User: What surface of this thioesterase does my 75-residue minibinder cover?

Target: MAMTPHFSCDSEVYFDELDVNGVLHNSRYAVHVERALTAWFEAAGRGWRDPRDRHEDIVYAVREFTAEFLAPVTAPTVLRVDLRLDRVGRTSAVHRWRCSDAGVVVARGQRAIVKIDPATGTAKPWTGWFRSLVSSEV

Starting binder: RRRRRHYLDSRGRPYIASVTVRWPFPDDDDDDDDDDIEVKPSFSDLNGNPIDVPALVLTFYEDLVLYLVSSFARL

Structure prediction before any mutation:
Amino acid sequence: MAMTPHFSCDSEVYFDELDVNGVLHNSRYAVHVERALTAWFEAAGRGWRDPRDRHEDIVYAVREFTAEFLAPVTAPTVLRVDLRLDRVGRTSAVHRWRCSDAGVVVARGQRAIVKIDPATGTAKPWTGWFRSLVSSEV
Amino acid sequence: RRRRRHYLDSRGRPYIASVTVRWPFPDDDDDDDDDDIEVKPSFSDLNGNPIDVPALVLTFYEDLVLYLVSSFARL
């Protein structure tokens, strides 16, 4: 199965992320995906580092996380995390994600978000900036 | 170096684990809604046929919920 990513990065897996059986906890994939998404927004110039200058489109809540765990990671390694902005609704978006270890897809899934107006806690439409991420040059 | 190609059950048979985690809608004035995070694990063999692996479900629930809640849209 092929996915053409919009963004890719390397994400380090450390020894302490492995369980007592020497296998990367399945929950750690959500962390690596979140780190990759953060790296993508920072590369596009809209990171979280300055709390006084956060773009409205990086204020969102996770609505759904879906994962398939295909093969175990049994040692510290560098995961390749591939991301694609698969669907963009008016106030929602779905990223598709894939983690690979040495060229082998070990986990993949989707992550749905809803943009939130922090003043009201309600859903808010994406700006043109967010929609332009699918056309960004890598 | 040991590279396992698949997750293995207690009898050594390969399987695939899948999960969907969904956060509830805070969308109506009715308190009947389930306020809890919904977690739906499933397990299959390599051909996609469902299998039952209950021990993995317990461990998976606790760790996954903790990590995903901690990422609640660091808004």

Reply: It covers an exposed strand edge, target Arg63 to Phe69, pairing its own first strand through backbone hydrogen bonds. Binder Tyr7 rests against target Phe69 to Pro72, while the binder's helix lies across target Asn26, Ser27 and Val31. All structures and outcomes here are computed, and none is measured.

User: Call the best design so far the template. Could you estimate whether P26D strengthens, weakens or preserves its binding?

Reply: Preserves it, by this estimate. Neither proline nor aspartate at this loop position keeps hold of the target. Elsewhere, binder Asp28 gains a salt bridge to target Arg90, while binder Arg4 leaves target Pro72. The template stays.

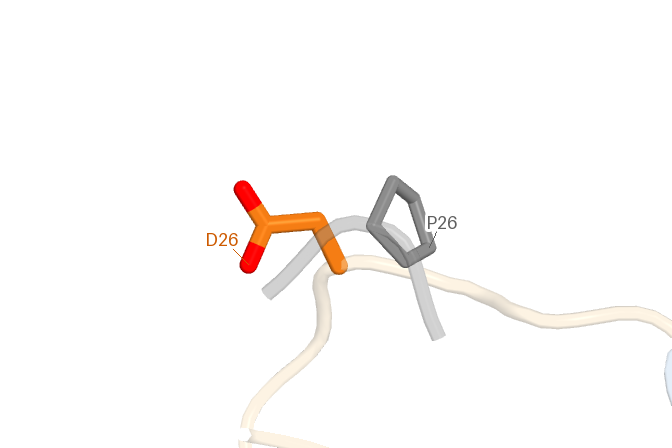
P26D, old binder overlaid on the new pose, with the old side chain gray, the new orange, and no target residue (otherwise blue) close enough to draw. In every panel, a dashed line is a polar contact in that particular model; the text follows the consensus of the predictions, so the two can differ.

User: Can F25I/F72Y/L75W be regarded as beneficial for engaging the target?

Reply: Yes, it is predicted to be beneficial, and becomes the template. In the loop after the strand, binder Phe25 touches only target Arg63, whereas Ile25 also reaches target Ala61 and Val114, so a branched aliphatic group may fit that patch better. Binder Tyr72, in the helix, gains packing against target Val62, and terminal Trp75 loses leucine's faint contacts. No single replacement can take the credit.

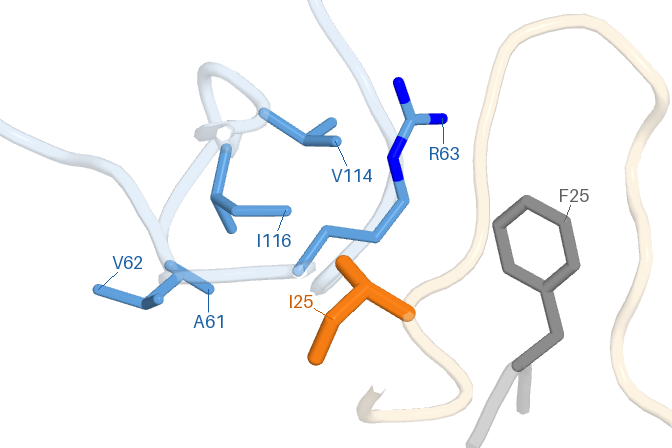
F25I beside target Ala61, Arg63 and Val114.

User: How does R4K/I16V look for binding?

Reply: Unremarkable, with predicted binding unchanged. Binder Lys4 loses arginine's contacts with target Asp101 and Val104, but binder Arg5 takes over the Asp101 salt bridge, perhaps compensating. On the strand, binder Val16 meets target Leu70 as isoleucine does. Neither replacement is kept.

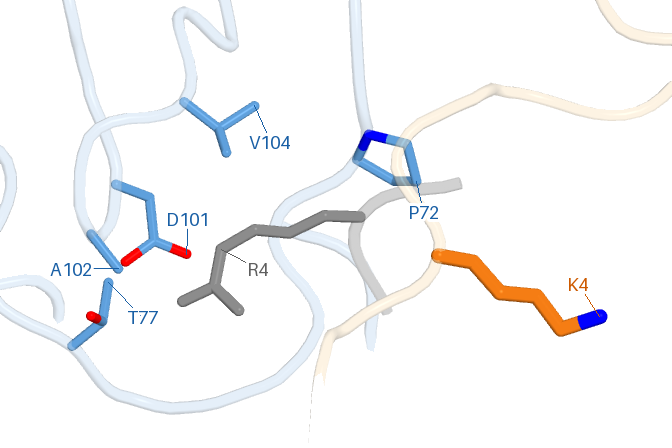
R4K near target Asp101 and Val104.

User: Tell me whether R4P/I16V/W23F binds better or worse than the template.

Reply: Neither; modelled binding looks about equal, so the template stands. Binder Pro4 gives up target Asp101 and Val104, and binder Val16 still meets target Leu70. Binder Phe23 loses tryptophan's packing against target Glu64 and Phe65 but retains Val62, Arg63 and the backbone hydrogen bond, suggesting a smaller ring suffices.

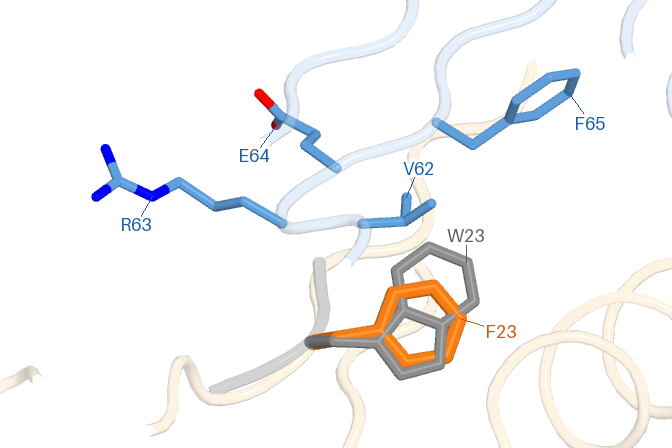
W23F alongside target Val62 to Phe65.

User: Does T20W/L64F hurt binding?

Reply: Yes, it hurts predicted binding badly and is discarded. On the strand, binder Trp20 trades threonine's hydrogen bond to target Thr66 for one to Glu64. In the helix, binder Phe64 keeps leucine's contacts with target Ser27 and Phe69 and adds Asn26. The contacts don't explain so large a drop, though crowding is possible.

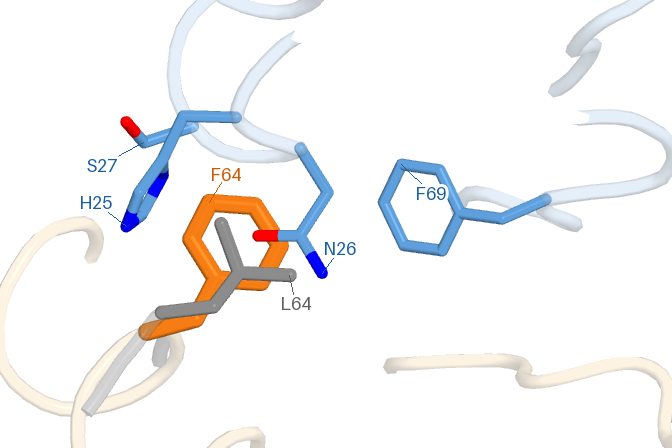
L64F among target Asn26, Ser27 and Phe69.

User: How is the thermodynamic favourability of binding affected by W23D/Y61S?

Reply: It goes down sharply in the prediction, leaving no reliable binding arrangement. In the template, which stays, binder Trp23 covers target Val62 to Phe65, and helix residue Tyr61 grazes target Asn26 and Phe69. Small polar side chains probably cannot replace that aromatic surface, and aspartate may be repelled by target Glu64.

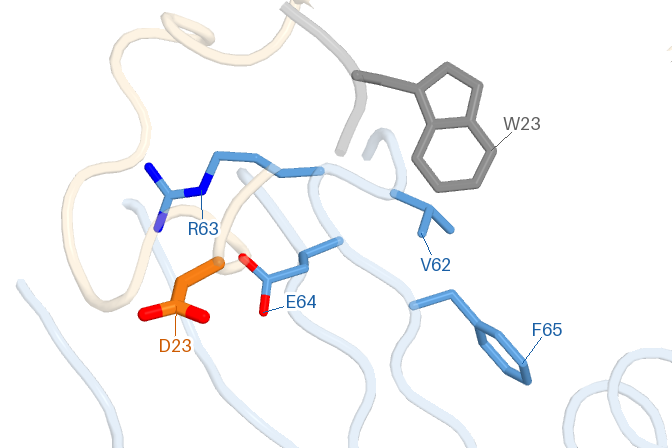
W23D overlaid on the template's pose, beside target Val62 to Phe65.

User: What is your best estimate for Y7N/L64E: does it strengthen, weaken or preserve binding?

Reply: Weakens it greatly, by this estimate, and the variant cannot be placed with confidence. Binder Tyr7 normally covers target Phe69 to Pro72, and binder Leu64 meets target Ser27 and Phe69. Both replacements therefore put polar groups around the same phenylalanine, plausibly spoiling a hydrophobic cluster. Neither is kept.

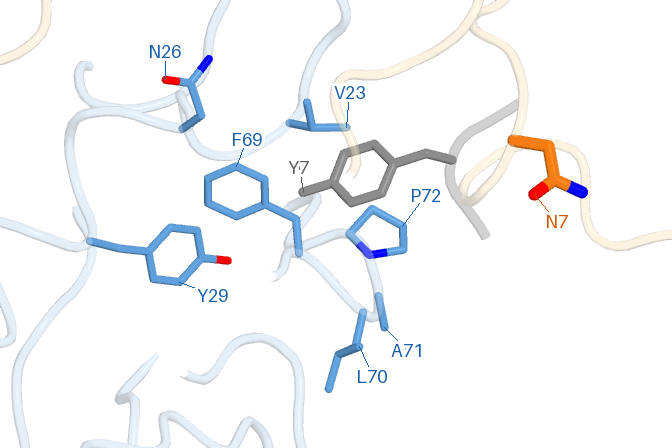
Y7N near target Phe69 to Pro72.

User: Can D27S/Y72F be considered beneficial?

Reply: No, it is computed to be inconsequential, and is not adopted. Binder Ser27 loses aspartate's salt bridge to target Arg63, but hydrogen-bonds to target Thr91 and touches Val114. Its loop neighbours Asp28 and Asp29 gain contacts along target Gly89 to Thr91, while binder Phe72 loosens against target Val62. The changes may cancel.

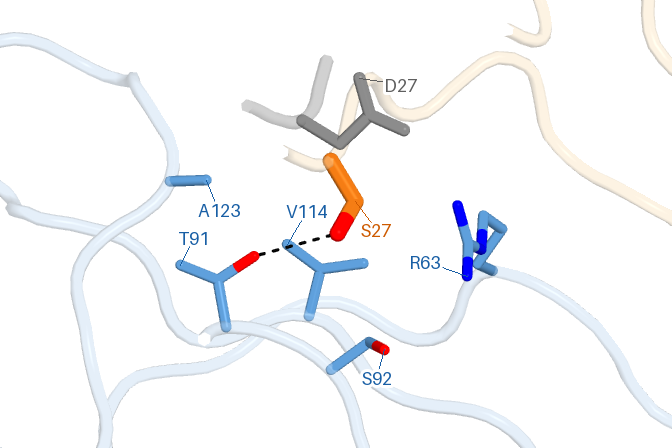
D27S with target Arg63, Thr91 and Val114.

User: How does Y7K/Y67H/L68Q look for binding?

Reply: Very poor; predicted binding deteriorates greatly, and no trustworthy complex emerges. The binder loses the Tyr7 ring beside target Phe69 to Pro72 and, in its helix, Leu68 against target Phe65 and Tyr67 brushing target Val31. Lost hydrophobic packing is a likely cause, though the blame cannot be divided. The template stays.

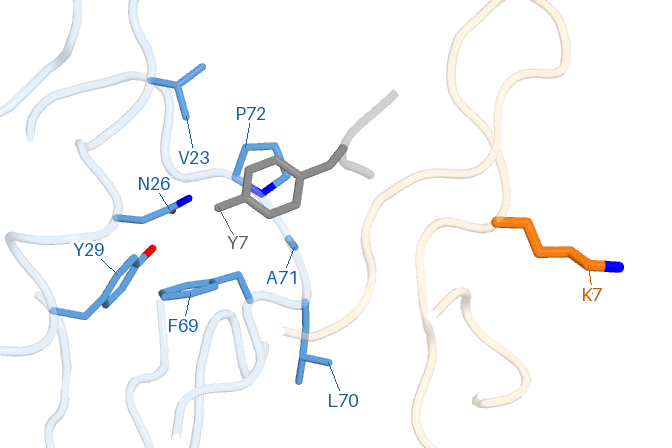
Y7K overlaid on the template's pose, near target Phe69 to Pro72.

User: Tell me whether F60Y/L64Y leaves binding better or worse than the template's.

Reply: Far worse, as modelled, with the binder's placement uncertain. In the retained template, binder Phe60 just reaches target Asn26, and binder Leu64 sits against target Ser27 and Phe69. Tyrosine at 64 may be too bulky, and either new hydroxyl could be costly to bury.

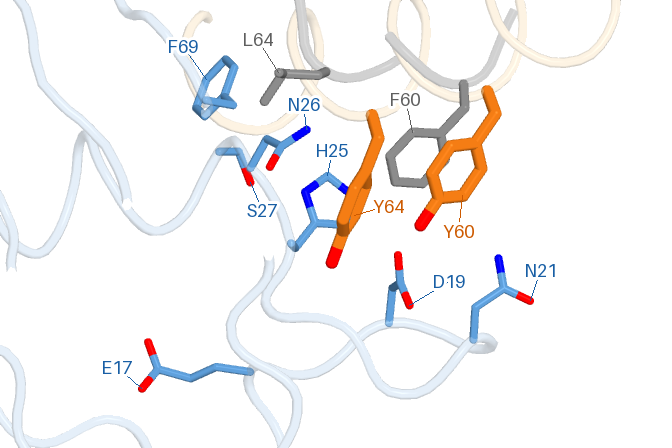
F60Y/L64Y overlaid on the template's pose, with target Asn26, Ser27 and Phe69.

User: Does S18R/L64T/Y72H hurt binding?

Reply: No, expected binding is essentially unchanged, as is the template. Binder Thr64 loses leucine's packing, but strand residue Arg18 forms a salt bridge with target Glu68, which serine only skims. Binder His72 still meets target Val62, and binder Asp29 gains target Gly89 and Arg90. A small neutral residue at 64 seems tolerable, at least alongside these gains.

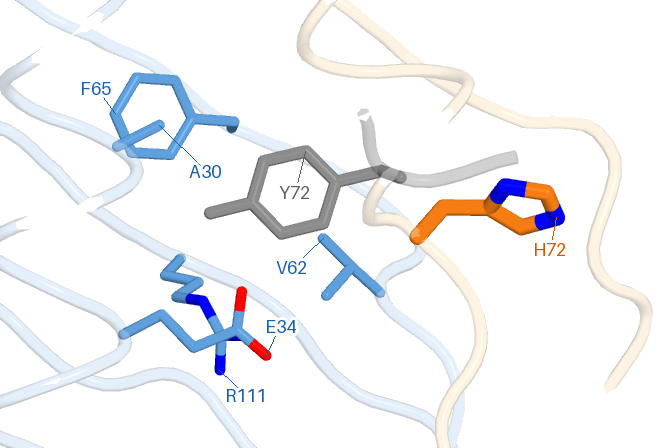
Y72H near target Glu34 and Val62.

User: How does Y7V/A17W/D28N affect the favourability of binding?

Reply: It is predicted to fall steeply, with no dependable docking, so the variant is dropped. It removes the binder's Tyr7 ring and the Asp28 charge that pairs with target Arg90. It also puts a bulky group at binder Ala17, whose backbone pairs with target Phe69. Any of these could matter, although every variant lacking Tyr7 has fared badly.

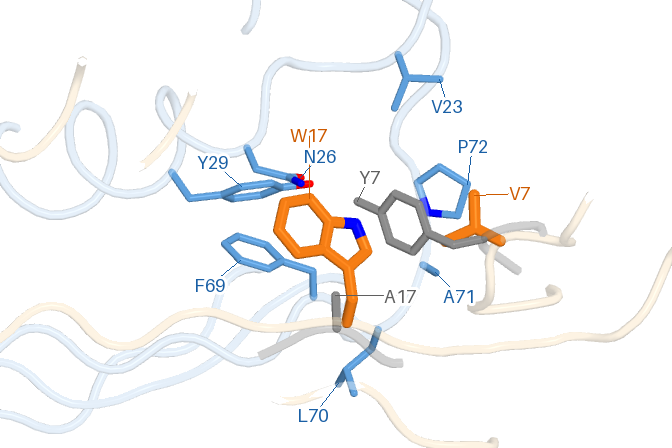
Y7V/A17W overlaid on the template's pose, near target Phe69 to Pro72.

User: Would you estimate that I16Q strengthens, weakens or preserves binding?

Reply: Preserves it, by this estimate. Binder Gln16 lies against target Leu70 as isoleucine and valine do, so this strand position appears permissive. Binder Asp27 also gains a hydrogen bond to target Thr91. The template stands.

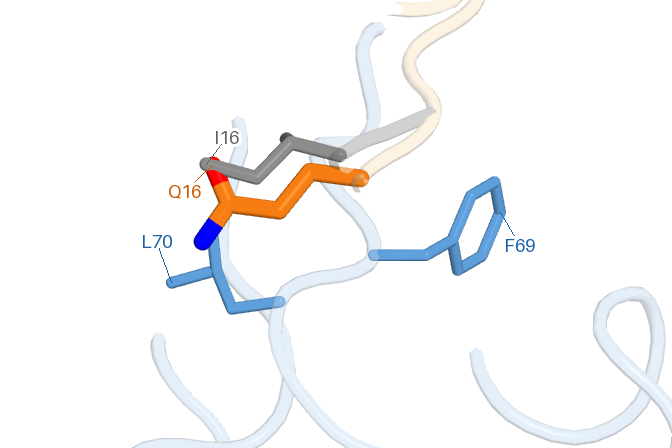
I16Q beside target Phe69 and Leu70.

User: Can S18T/L66N be regarded as beneficial?

Reply: Yes, it is beneficial in the prediction, and both replacements are carried forward. Direct contacts explain little: binder Thr18, like serine, only grazes the target strand, and helix position 66 has no lasting contact either way. Threonine's preference for strands might steady the pairing. Elsewhere, binder Ile16 gains target Glu68, and binder Asp27 hydrogen-bonds to target Thr91 and Ser92.

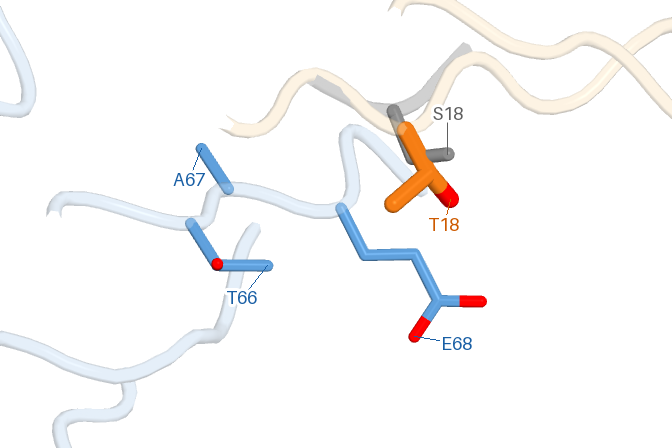
S18T opposite target Thr66, Ala67 and Glu68.

User: How does R3Y look for binding?

Reply: Poor; computed binding deteriorates, so arginine stays. Binder Arg3, in the N-terminal loop, forms a salt bridge with target Asp101, whereas tyrosine leans on target Val104, apparently a poor exchange for the charge pair. Binder Tyr67 gains target Ala30, but binder Asp27 loses its bond to target Ser92.

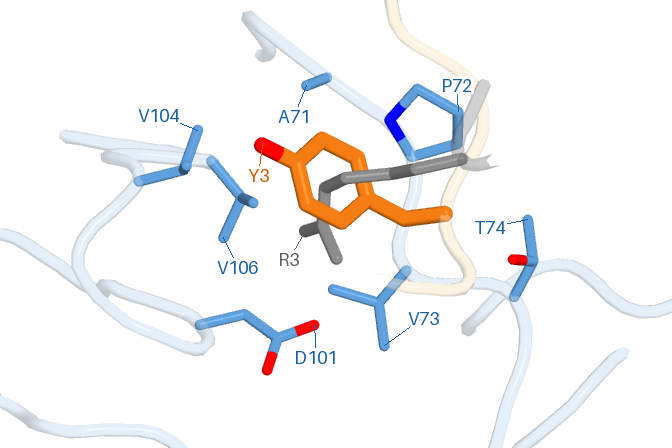
R3Y near target Asp101 and Val104.

User: Tell me whether F60Q/L64D/W75V binds better or worse than the template.

Reply: Worse, by prediction, and it is set aside. Binder Gln60 swaps packing against target Asn26 for a hydrogen bond to Asp19. Binder Asp64 bonds to target His25 and Asn26 but leaves Ser27 and Phe69. Binder Val75 scarcely reaches the patch that tryptophan covers in this template, target Tyr60, Ala61 and Ile116. The new polar bonds seemingly fail to repay the lost packing.

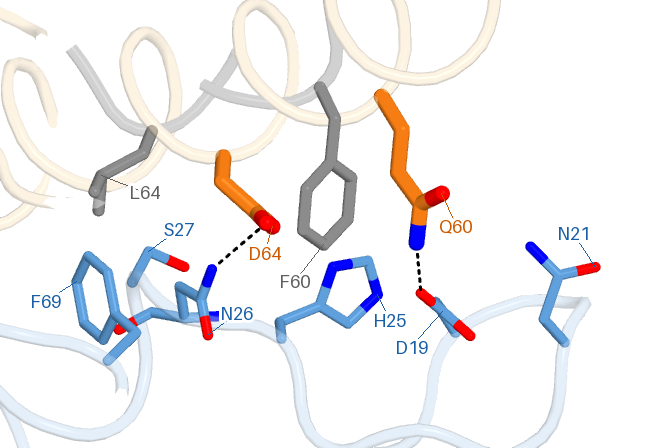
F60Q/L64D with target Asp19, His25, Asn26 and Phe69.

User: Does R5W hurt binding?

Reply: Yes, it is predicted to hurt binding severely, and is not kept. In the N-terminal loop, binder Arg5 lightly touches target Leu70 to Pro72, while tryptophan brushes target Asn21 instead. Such faint contacts don't account for the size of the loss.

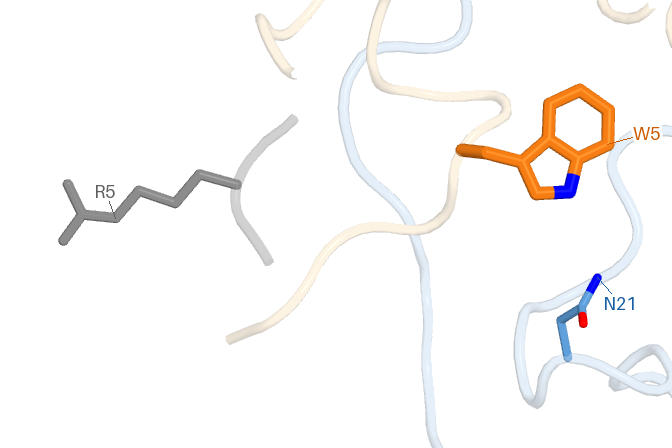
R5W near target Asn21, with the old binder overlaid on the new pose.

User: How is the thermodynamic favourability of binding affected by S71R?

Reply: It goes up, as modelled, making this variant the template. Binder Ser71 has no stable partner, whereas the longer, positive arginine reaches from the helix to form a salt bridge with target Glu34. Binder Tyr72 also settles against that glutamate. These gains probably outweigh binder Trp75 leaving target Ala61 and Ile116.

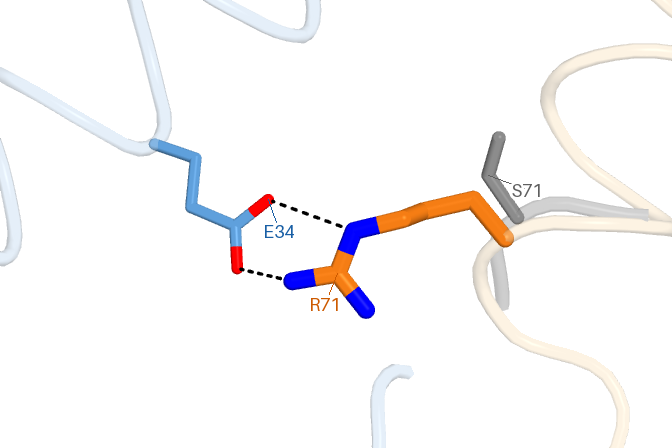
S71R with target Glu34.

User: Could you estimate whether R5P/W23F/K40R strengthens, weakens or preserves binding?

Reply: Preserves it, by this estimate, so the template stays. Binder Pro5 rests on target Pro72, which arginine only skims. Binder Phe23 keeps target Arg63 but loses Val62 and Glu64, while Arg40, on the binder's second strand, gains a salt bridge to target Glu64. Binder Arg4 replaces Arg3 as the partner of target Asp101.

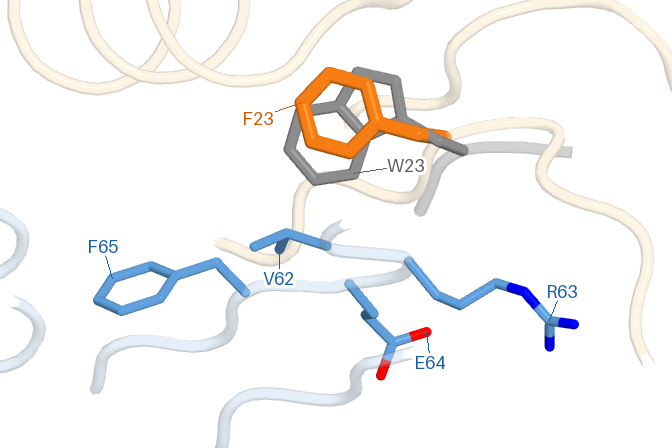
W23F beside target Val62 to Phe65.

User: Which design is best overall?

Reply: The one carrying S18T/F25I/L66N/S71R/F72Y/L75W. It is predicted to bind far better than the start, with a confidently modelled interface.

Final binder: RRRRRHYLDSRGRPYIATVTVRWPIPDDDDDDDDDDIEVKPSFSDLNGNPIDVPALVLTFYEDLVNYLVSRYARW

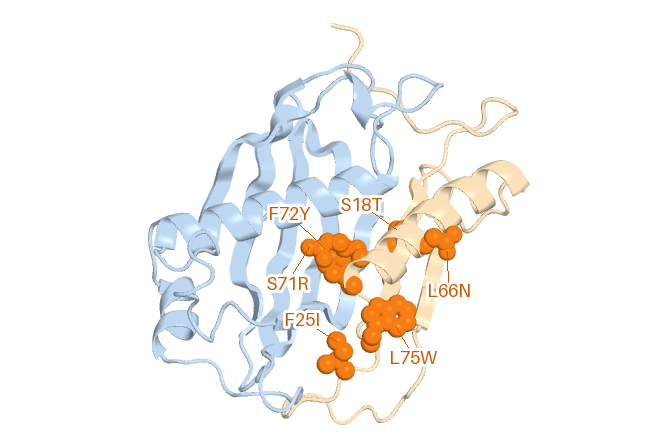
The final complex, target pale blue and binder pale orange, with side chains that differ from the start as orange spheres.

User: What does this target want from a binder?

Reply: The predictions favour a strand whose positions 17, 19, 21 and 23 pair with the backbone of target Phe69, Ala67, Phe65 and Arg63. Around it they favour hydrophobic cover: binder Tyr7 and Leu64 beside target Phe69, binder Leu68 against target Phe65, an aromatic ring at binder position 23, and binder Ile25 by target Ala61 and Val114.

At the rim they favour complementary charges: binder Arg71 for target Glu34, an N-terminal arginine for target Asp101, and the acidic binder loop Asp27 to Asp30 for target Arg63 and Arg90. Binder position 16 accepts several side chains, and 72 accepts different rings.

They disfavour tyrosine at binder position 3 and tryptophan at 5. Removing Tyr7, placing aspartate at 23, tryptophan at 17 or 20, or an aromatic or acidic residue at 64 also accompanies weaker predicted binding, though those warnings come from variants with several replacements.